A single lysine on a helix stands apart in this binding site, which is otherwise made of strands and loops, with a patch of valine, leucine and alanine bordered by charged side chains. The target was a bacterial nitrate reductase, possibly just one domain of it, and the binder was a nanobody.

Target sequence: MRALKAAARTLFDAADDDAVVVNELSCTEPGCPPIETVVALLRAGSEPRQVKVHKPVGEVTEDDLRVAIQKGHEHRHPSG

Starting nanobody: QVQLVESGGGSVQAGGSLRLSCAASGSNFRILAVGWYRQAPGKQRELVAAIERSGDTYYADFVKGRFTISRDNAKNTVYLQMNSLKPEDTAVYYCKALILYLGPDRPLNWYWGQGTQVTVSS

In silico complex, binder last:
Amino acid sequence: MRALKAAARTLFDAADDDAVVVNELSCTEPGCPPIETVVALLRAGSEPRQVKVHKPVGEVTEDDLRVAIQKGHEHRHPSG
Amino acid sequence: QVQLVESGGGSVQAGGSLRLSCAASGSNFRILAVGWYRQAPGKQRELVAAIERSGDTYYADFVKGRFTISRDNAKNTVYLQMNSLKPEDTAVYYCKALILYLGPDRPLNWYWGQGTQVTVSS
Repeated sequence: MRALKAAARTLFDAADDDAVVVNELSCTEPGCPPIETVVALLRAGSEPRQVKVHKPVGEVTEDDLRVAIQKGHEHRHPSG
Repeated sequence: QVQLVESGGGSVQAGGSLRLSCAASGSNFRILAVGWYRQAPGKQRELVAAIERSGDTYYADFVKGRFTISRDNAKNTVYLQMNSLKPEDTAVYYCKALILYLGPDRPLNWYWGQGTQVTVSS
């Protein structure tokens, strides 16, 4: 967890006052996707960012984050 | 659709306390994370505190132990307990939540509350 948050801070280019949050999602109900990890950056002066990685949190690599962050750049979501 | 409703703002004297609430309503959702932000007139917005679904927390340095963020998953509500308030804490406080919708694609959306005014007088 600590290592994943540290890698996320680097790859998001997080400021010292930004917060990284990590959530592993699992669901056994019909129609749920496989286990995923959501990594989000809460920023003081800018809109937050988030990415999904389709792996359990323990299997997420720095390369997985890098690829997901690049894809998130291309598919920005509206924020309120 | 999820809606966020903030409450608990108001006016207090320096040294006082307030508890802000951010309640989410809707169906088939989970709150993954909440950040409390504040913005005073003419100043940049600041992240005050954040909490994950696991209960892990973040606090800005200026909080200095005066505020506590917490969540009640059963009520889909996140709180900001604000103690030892100072005039520089005067601002509009906003919650922002990352919401997961339960369903095939598990879509994620960020939502803002409308803000609640906190005024601290000397």

All structures and binding effects here were predicted, and none is an experimental finding. Numbering runs sequentially along each chain and does not follow an antibody scheme.

At the start, that lysine, target Lys5, formed salt bridges with Glu52 and Asp56 in the nanobody's CDR2 loop. CDR1 rested against target Val21, Asn23, Leu25 and Val38, while CDR3 stretched from target Leu25 across Glu36 and Lys52 to Leu42. Each step modified the working design, meaning the best one found so far.

The first step was p.Leu100Val in CDR3, where the leucine lay against target Leu25. For the binder carrying this replacement, the predicted association was favored over the starting design, and Val100 was kept. Valine still met Leu25, while binder Tyr58 stopped packing against target Asp17. The shorter, branched side chain may supply the same hydrophobic contact with less flexibility to give up.

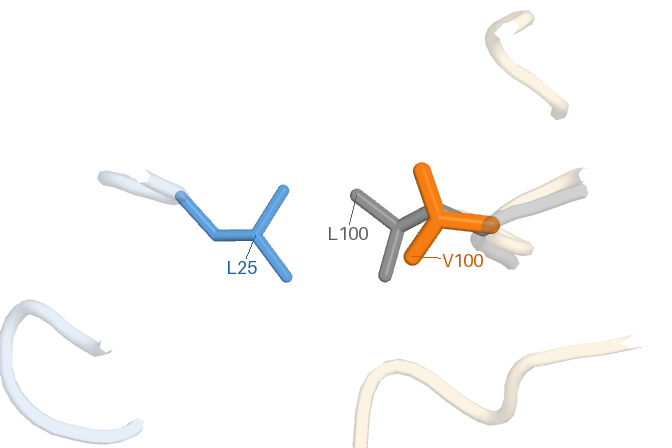
The p.Leu100Val replacement beside target Leu25, with the old side chain in gray, the new one in orange and the target in blue. These views use one predicted model apiece and draw its polar contacts as dashes; the text follows the consensus of the predictions, so the two can differ.

Next came p.Leu108Tyr, at a CDR3 leucine that touched target Val38 and Lys52. With this replacement included, the binder was expected to underperform the working design, so leucine stayed. Tyrosine lay against target Gln50 and Lys52 but left Val38, and binder Asp105 and Arg106 lost their backbone hydrogen bonds to Lys52. The larger ring probably nudged the loop out of position.

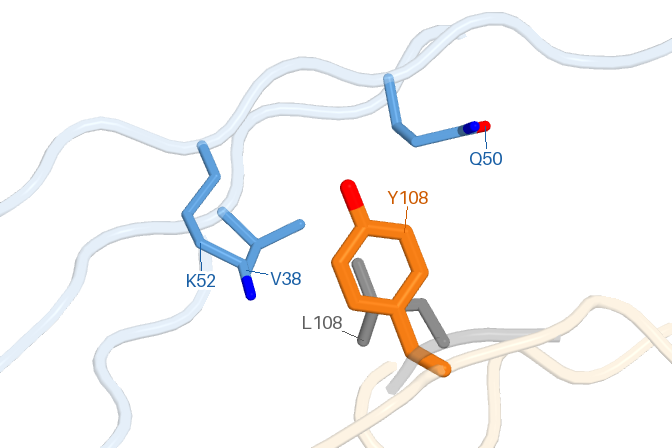
The p.Leu108Tyr replacement with target Val38, Gln50 and Lys52.

The replacement p.Arg106Pro changed a busy CDR3 residue. The arginine touched target Leu25 and Pro33, formed a salt bridge with Glu36, and hydrogen-bonded to the Pro34 backbone, while its own backbone bonded to target Lys52. With proline, the modelled binder gripped the target worse, and the change was dropped. Proline retained only the Pro33 contact and the Lys52 bond. Binder Asp105 traded its backbone bond to Lys52 for a salt bridge, but also came near the like-charged target Glu36. Losing the positive charge beside that glutamate likely hurt.

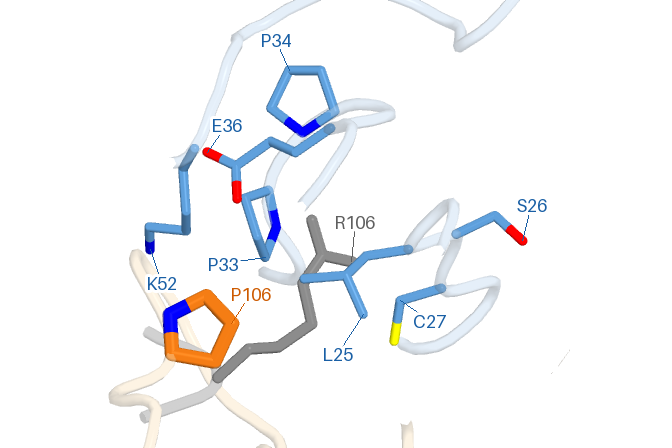
The p.Arg106Pro replacement among target residues including Leu25, Pro33, Pro34, Glu36 and Lys52.

In CDR1, p.Gly35Phe replaced a glycine that only grazed target Leu42. The computed association was strongly disfavored relative to the working design, and glycine remained. No reliable bound arrangement emerged, leaving no new contacts to interpret. One possibility is that the ring had no room, either within the nanobody or against the target.

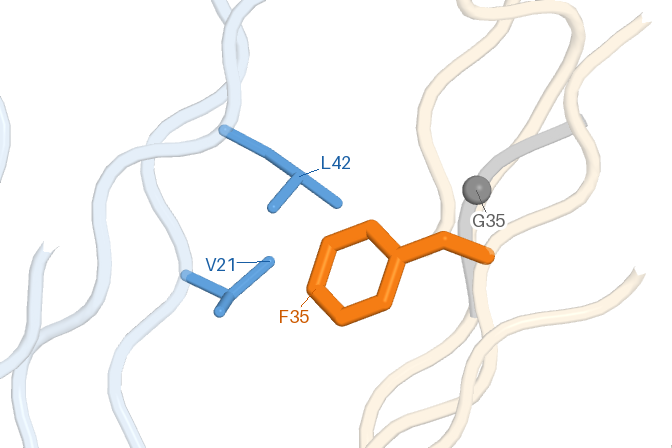
The p.Gly35Phe replacement with target Val21 and Leu42.

The next step, p.Arg106Gly, returned to the arginine that reached target Leu25, Pro33, Pro34 and Glu36. This binder was predicted to underperform the working design and was set aside. Glycine preserved just the backbone hydrogen bond to target Lys52, and binder Tyr37 lost touch with target Ala44. The backbone bond alone apparently could not make up for the missing side chain.

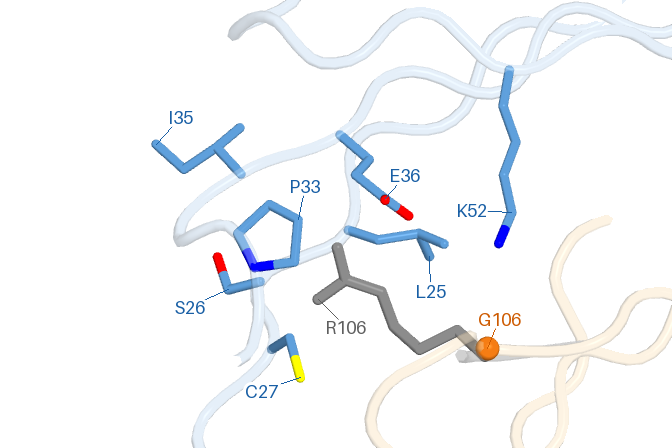
The p.Arg106Gly replacement near target Leu25, Pro33, Glu36 and Lys52.

Then p.Val100Gly removed the side chain resting on target Leu25. With glycine, the binder gripped worse in the prediction, so valine stayed. Position 100 now hardly reached Leu25, and binder Leu32 lost it too, although binder Arg30 and Leu102 moved against it. Taken with the first step, this suggests that the position suits a compact hydrophobic group, with a limit to how small it can be.

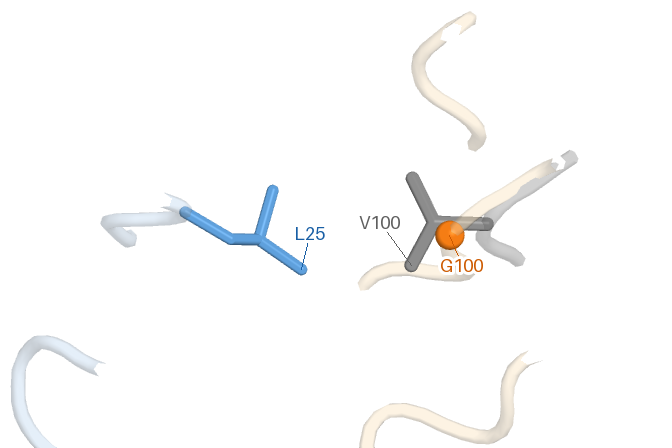
The p.Val100Gly replacement beside target Leu25.

With p.Leu108Ser, a small polar residue took the place of the leucine lying on target Val38 and Lys52. The modelled association was disfavored relative to the working design, which went unchanged. Serine hydrogen-bonded to target Gln50 but gave up the leucine's packing. A surface hydrogen bond competes with water, and this one probably did not repay the cost of uncovering Val38.

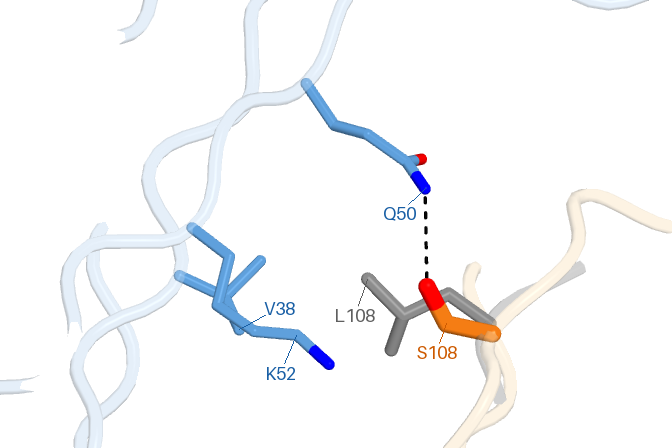
The p.Leu108Ser replacement with target Val38, Gln50 and Lys52.

The step p.Val34Ile + p.Arg106Asp altered a CDR1 valine at the fringe of target Leu42, along with the arginine paired with target Glu36. With both included, the binder was expected to underperform the working design, and neither was kept. Ile34 remained marginal to the interface. Asp106 held the backbone bond to target Lys52 but placed a negative charge beside Glu36. Repulsion is a plausible cause, though the isoleucine's share cannot be separated out.

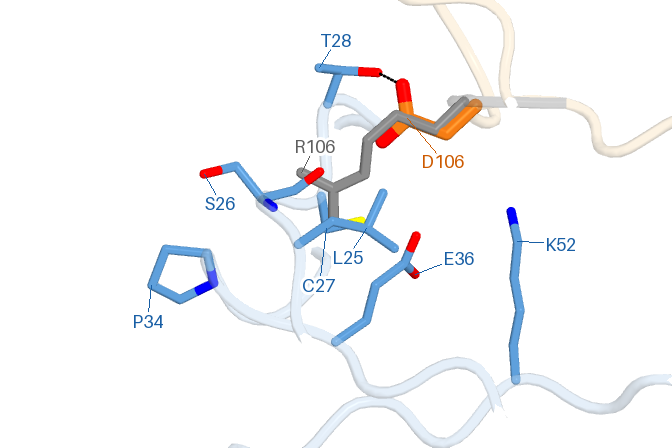
The p.Arg106Asp replacement near target Leu25, Pro34, Glu36 and Lys52.

Next, p.Ile99Thr changed a CDR3 residue that had no lasting contact with the target. With threonine, the binder was predicted to grip better, and Thr99 joined the working design. It made no lasting contact either, so the interface contacts do not explain the gain. An effect on loop shape or exposure to water is possible.

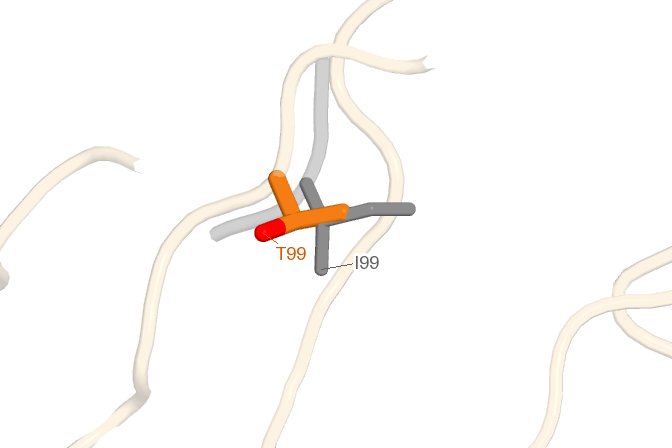
The p.Ile99Thr replacement, with no target residue near enough to draw.

The replacement p.Leu108Asp put an acid where leucine now touched target Val38, Gln50 and Lys52. For this binder, the computed association was disfavored relative to the working design, and leucine was retained. Aspartate formed a salt bridge with Lys52 but lost the packing. Despite some added contacts elsewhere, the backbone bonds from binder Leu32 to target Asn23 and from binder Asp105 to target Lys52 disappeared. As with serine, a polar interaction seemed a poor exchange for hydrophobic cover.

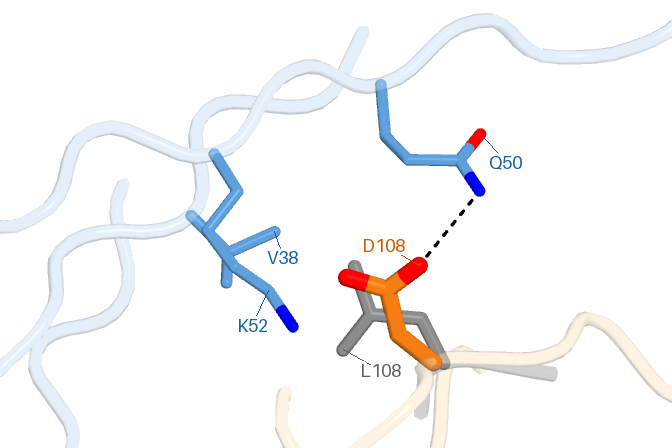
The p.Leu108Asp replacement with target Val38, Gln50 and Lys52.

In CDR2, p.Asp56Trp + p.Tyr58Glu replaced an aspartate salt-bridged to target Lys5 and a tyrosine that touched target Ala19 and bonded to the Asp17 backbone. With the pair included, the binder was predicted to outbind the working design, and both were carried forward. Trp56 lay against Lys5, while Glu58 only brushed target Asp18 and Ala19. In the binder's framework, Tyr37 gained contact with target Leu42 and Arg43, including a hydrogen bond to the Arg43 backbone. An aromatic ring can cover a lysine's hydrocarbon stem while another residue, here binder Glu52, meets its charge. That may have helped, but the gain belongs to the pair.

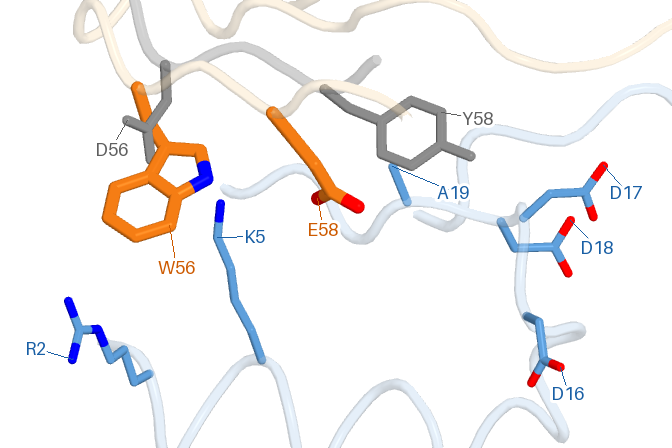
The p.Asp56Trp + p.Tyr58Glu replacements near target Lys5, Asp17, Asp18 and Ala19.

The step p.Leu98Ile + p.Asp105Glu made conservative changes in CDR3. Leu98 had skimmed target Val21, Val38, Ala40 and Gln50, and the Asp105 backbone had bonded to target Lys52. The modelled binder gripped worse, and both changes were discarded. Ile98 settled against target Val21 and Leu42, but Glu105 lost the backbone bond, and binder Trp110 came away from target Ala40, Leu41 and Leu42. Those losses may have outweighed the new packing, with either replacement potentially responsible.

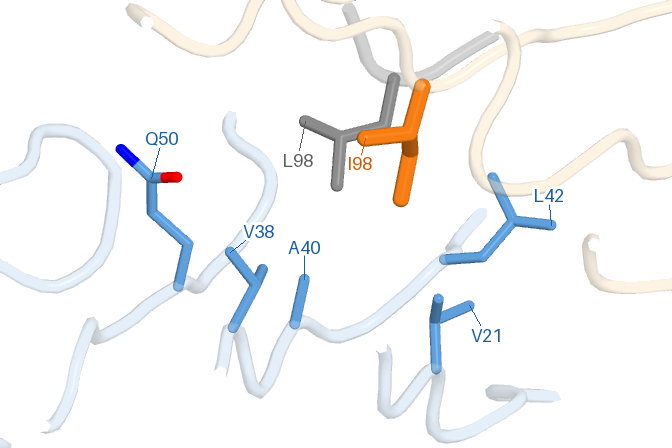
The p.Leu98Ile replacement among target Val21, Val38, Ala40, Leu42 and Gln50.

Then p.Glu52Asp shortened the CDR2 glutamate that paired with target Lys5, touched Val21 and Val22, and hydrogen-bonded to the Val22 backbone. The predicted association was heavily disfavored relative to the working design, so glutamate stayed. Aspartate kept the salt bridge and the Val21 contact but no longer engaged Val22, and binder Tyr37 lost its packing against target Leu42 and Arg43. Glutamate's extra carbon probably lets it reach the helix and the strand backbone at once.

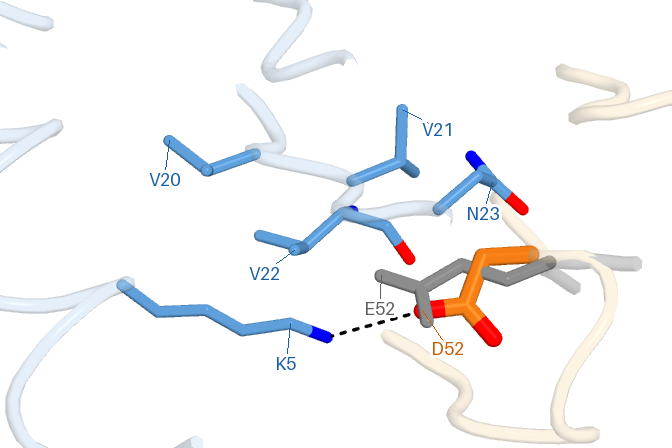
The p.Glu52Asp replacement with target Lys5 and Val20 through Asn23.

In p.Glu52Asp + p.Trp56Asp, the same shortening of the residue spanning target Lys5 and Val22 came with removal of the tryptophan lying on Lys5. This binder was expected to underperform the working design and was not adopted. Binder Asp56 and Glu58 formed salt bridges with Lys5, while Asp52 touched only target Val21. Those bridges may explain why the setback was smaller than with p.Glu52Asp alone, but the Val22 bond was still missing.

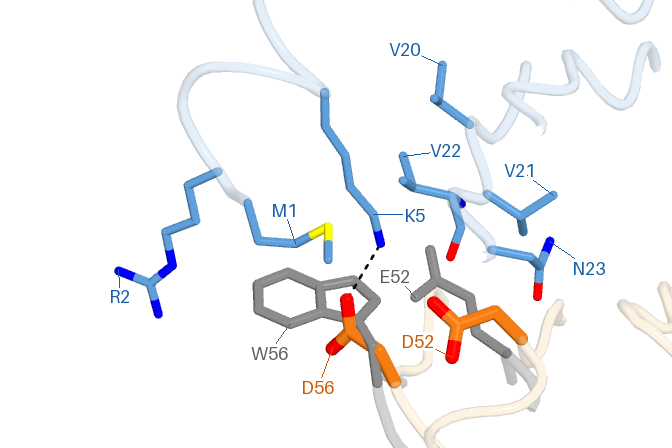
The p.Glu52Asp + p.Trp56Asp replacements near target Arg2, Lys5, Val21 and Val22.

The step p.Arg30Ile + p.Arg106Trp replaced a CDR1 arginine at the edge of target Leu25 and Ser26, and the CDR3 arginine that paired with target Glu36 and now bonded to the backbones of Leu25, Pro33 and Pro34. With these changes, the binder gripped far worse in the prediction, and both arginines stayed. Ile30 found no stable partner. Trp106 spread over target Leu25, Ser26, Cys27, Pro33 and Glu36 and kept the Pro34 and Lys52 bonds, but lost the salt bridge and the other hydrogen bonds. Broader packing may not have replaced that polar network, though losing Arg30 could also have mattered.

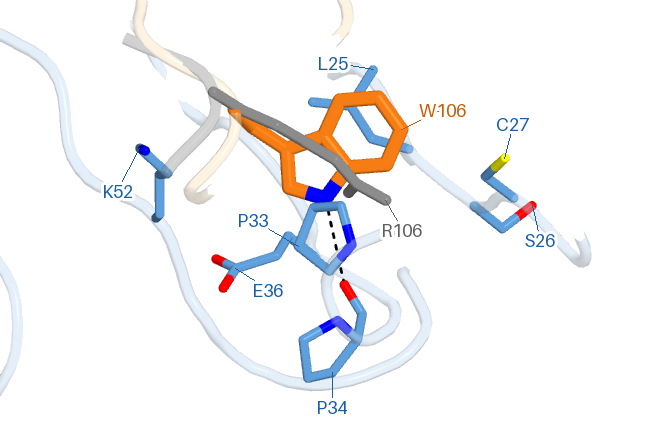
The p.Arg106Trp replacement near target Leu25, Ser26, Cys27, Pro33, Pro34 and Glu36.

In CDR3, p.Lys96Thr + p.Leu108Tyr changed a lysine that touched target Leu42 and bonded to the Arg43 and Gly45 backbones, plus the leucine on target Val38, Gln50 and Lys52. The computed association was strongly disfavored relative to the working design, and the pair was rejected. Thr96 scarcely reached Leu42. Tyr108 touched Val38 and Lys52 and hydrogen-bonded to target Glu36, but binder Asp105 again lost its backbone bond to Lys52. Tyrosine alone had already been unfavorable, and losing the lysine's reach probably added to the cost.

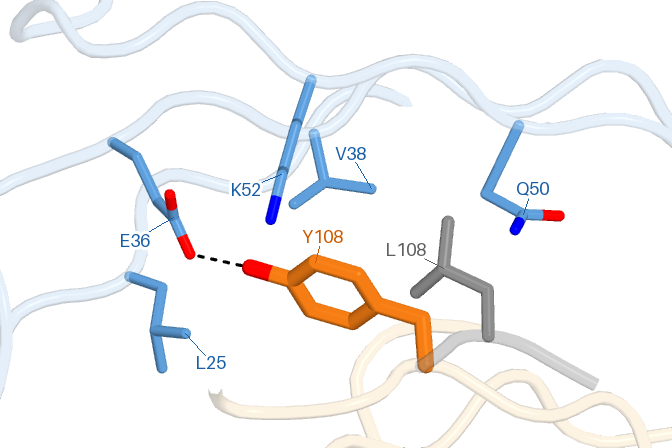
The p.Leu108Tyr replacement with target Leu25, Glu36, Val38, Gln50 and Lys52.

The best design overall carried p.Asp56Trp + p.Tyr58Glu + p.Ile99Thr + p.Leu100Val. It was predicted to bind far better than the starting nanobody, with a confidently modelled interface.

Final sequence: QVQLVESGGGSVQAGGSLRLSCAASGSNFRILAVGWYRQAPGKQRELVAAIERSGWTEYADFVKGRFTISRDNAKNTVYLQMNSLKPEDTAVYYCKALTVYLGPDRPLNWYWGQGTQVTVSS

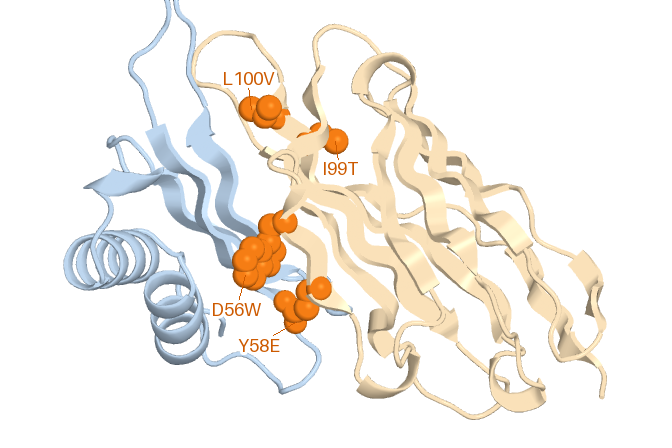
The whole final complex, with the target in pale blue, the binder in pale orange and the side chains that differ from the start as orange spheres.

For this target, the predictions favor long charged side chains that also reach its backbone. Binder Glu52 links target Lys5 to Val22, and binder Arg106 pairs with target Glu36 while bonding to the neighboring loop. Binder Lys96 may similarly secure the loop at target Arg43, though it was never changed alone.

On the hydrophobic patch, they favor modest aliphatic residues: Val100 against target Leu25 and Leu108 over target Val38. Binder Leu32, Tyr37 and Trp110 supply further packing, although alternatives went untested. The predictions also prefer Trp56 against target Lys5 in combination with Glu58, and threonine at position 99 for reasons the contacts leave open.

They argue against shortening the acid at binder position 52, giving up the arginine at 106, stripping the side chain from 100, placing a bulky ring at 35, or making 108 aromatic or polar. Above all, they favor preserving the existing packing and backbone hydrogen bonds, including those from CDR3 to target Lys52, over trading them for a new salt bridge or side-chain hydrogen bond.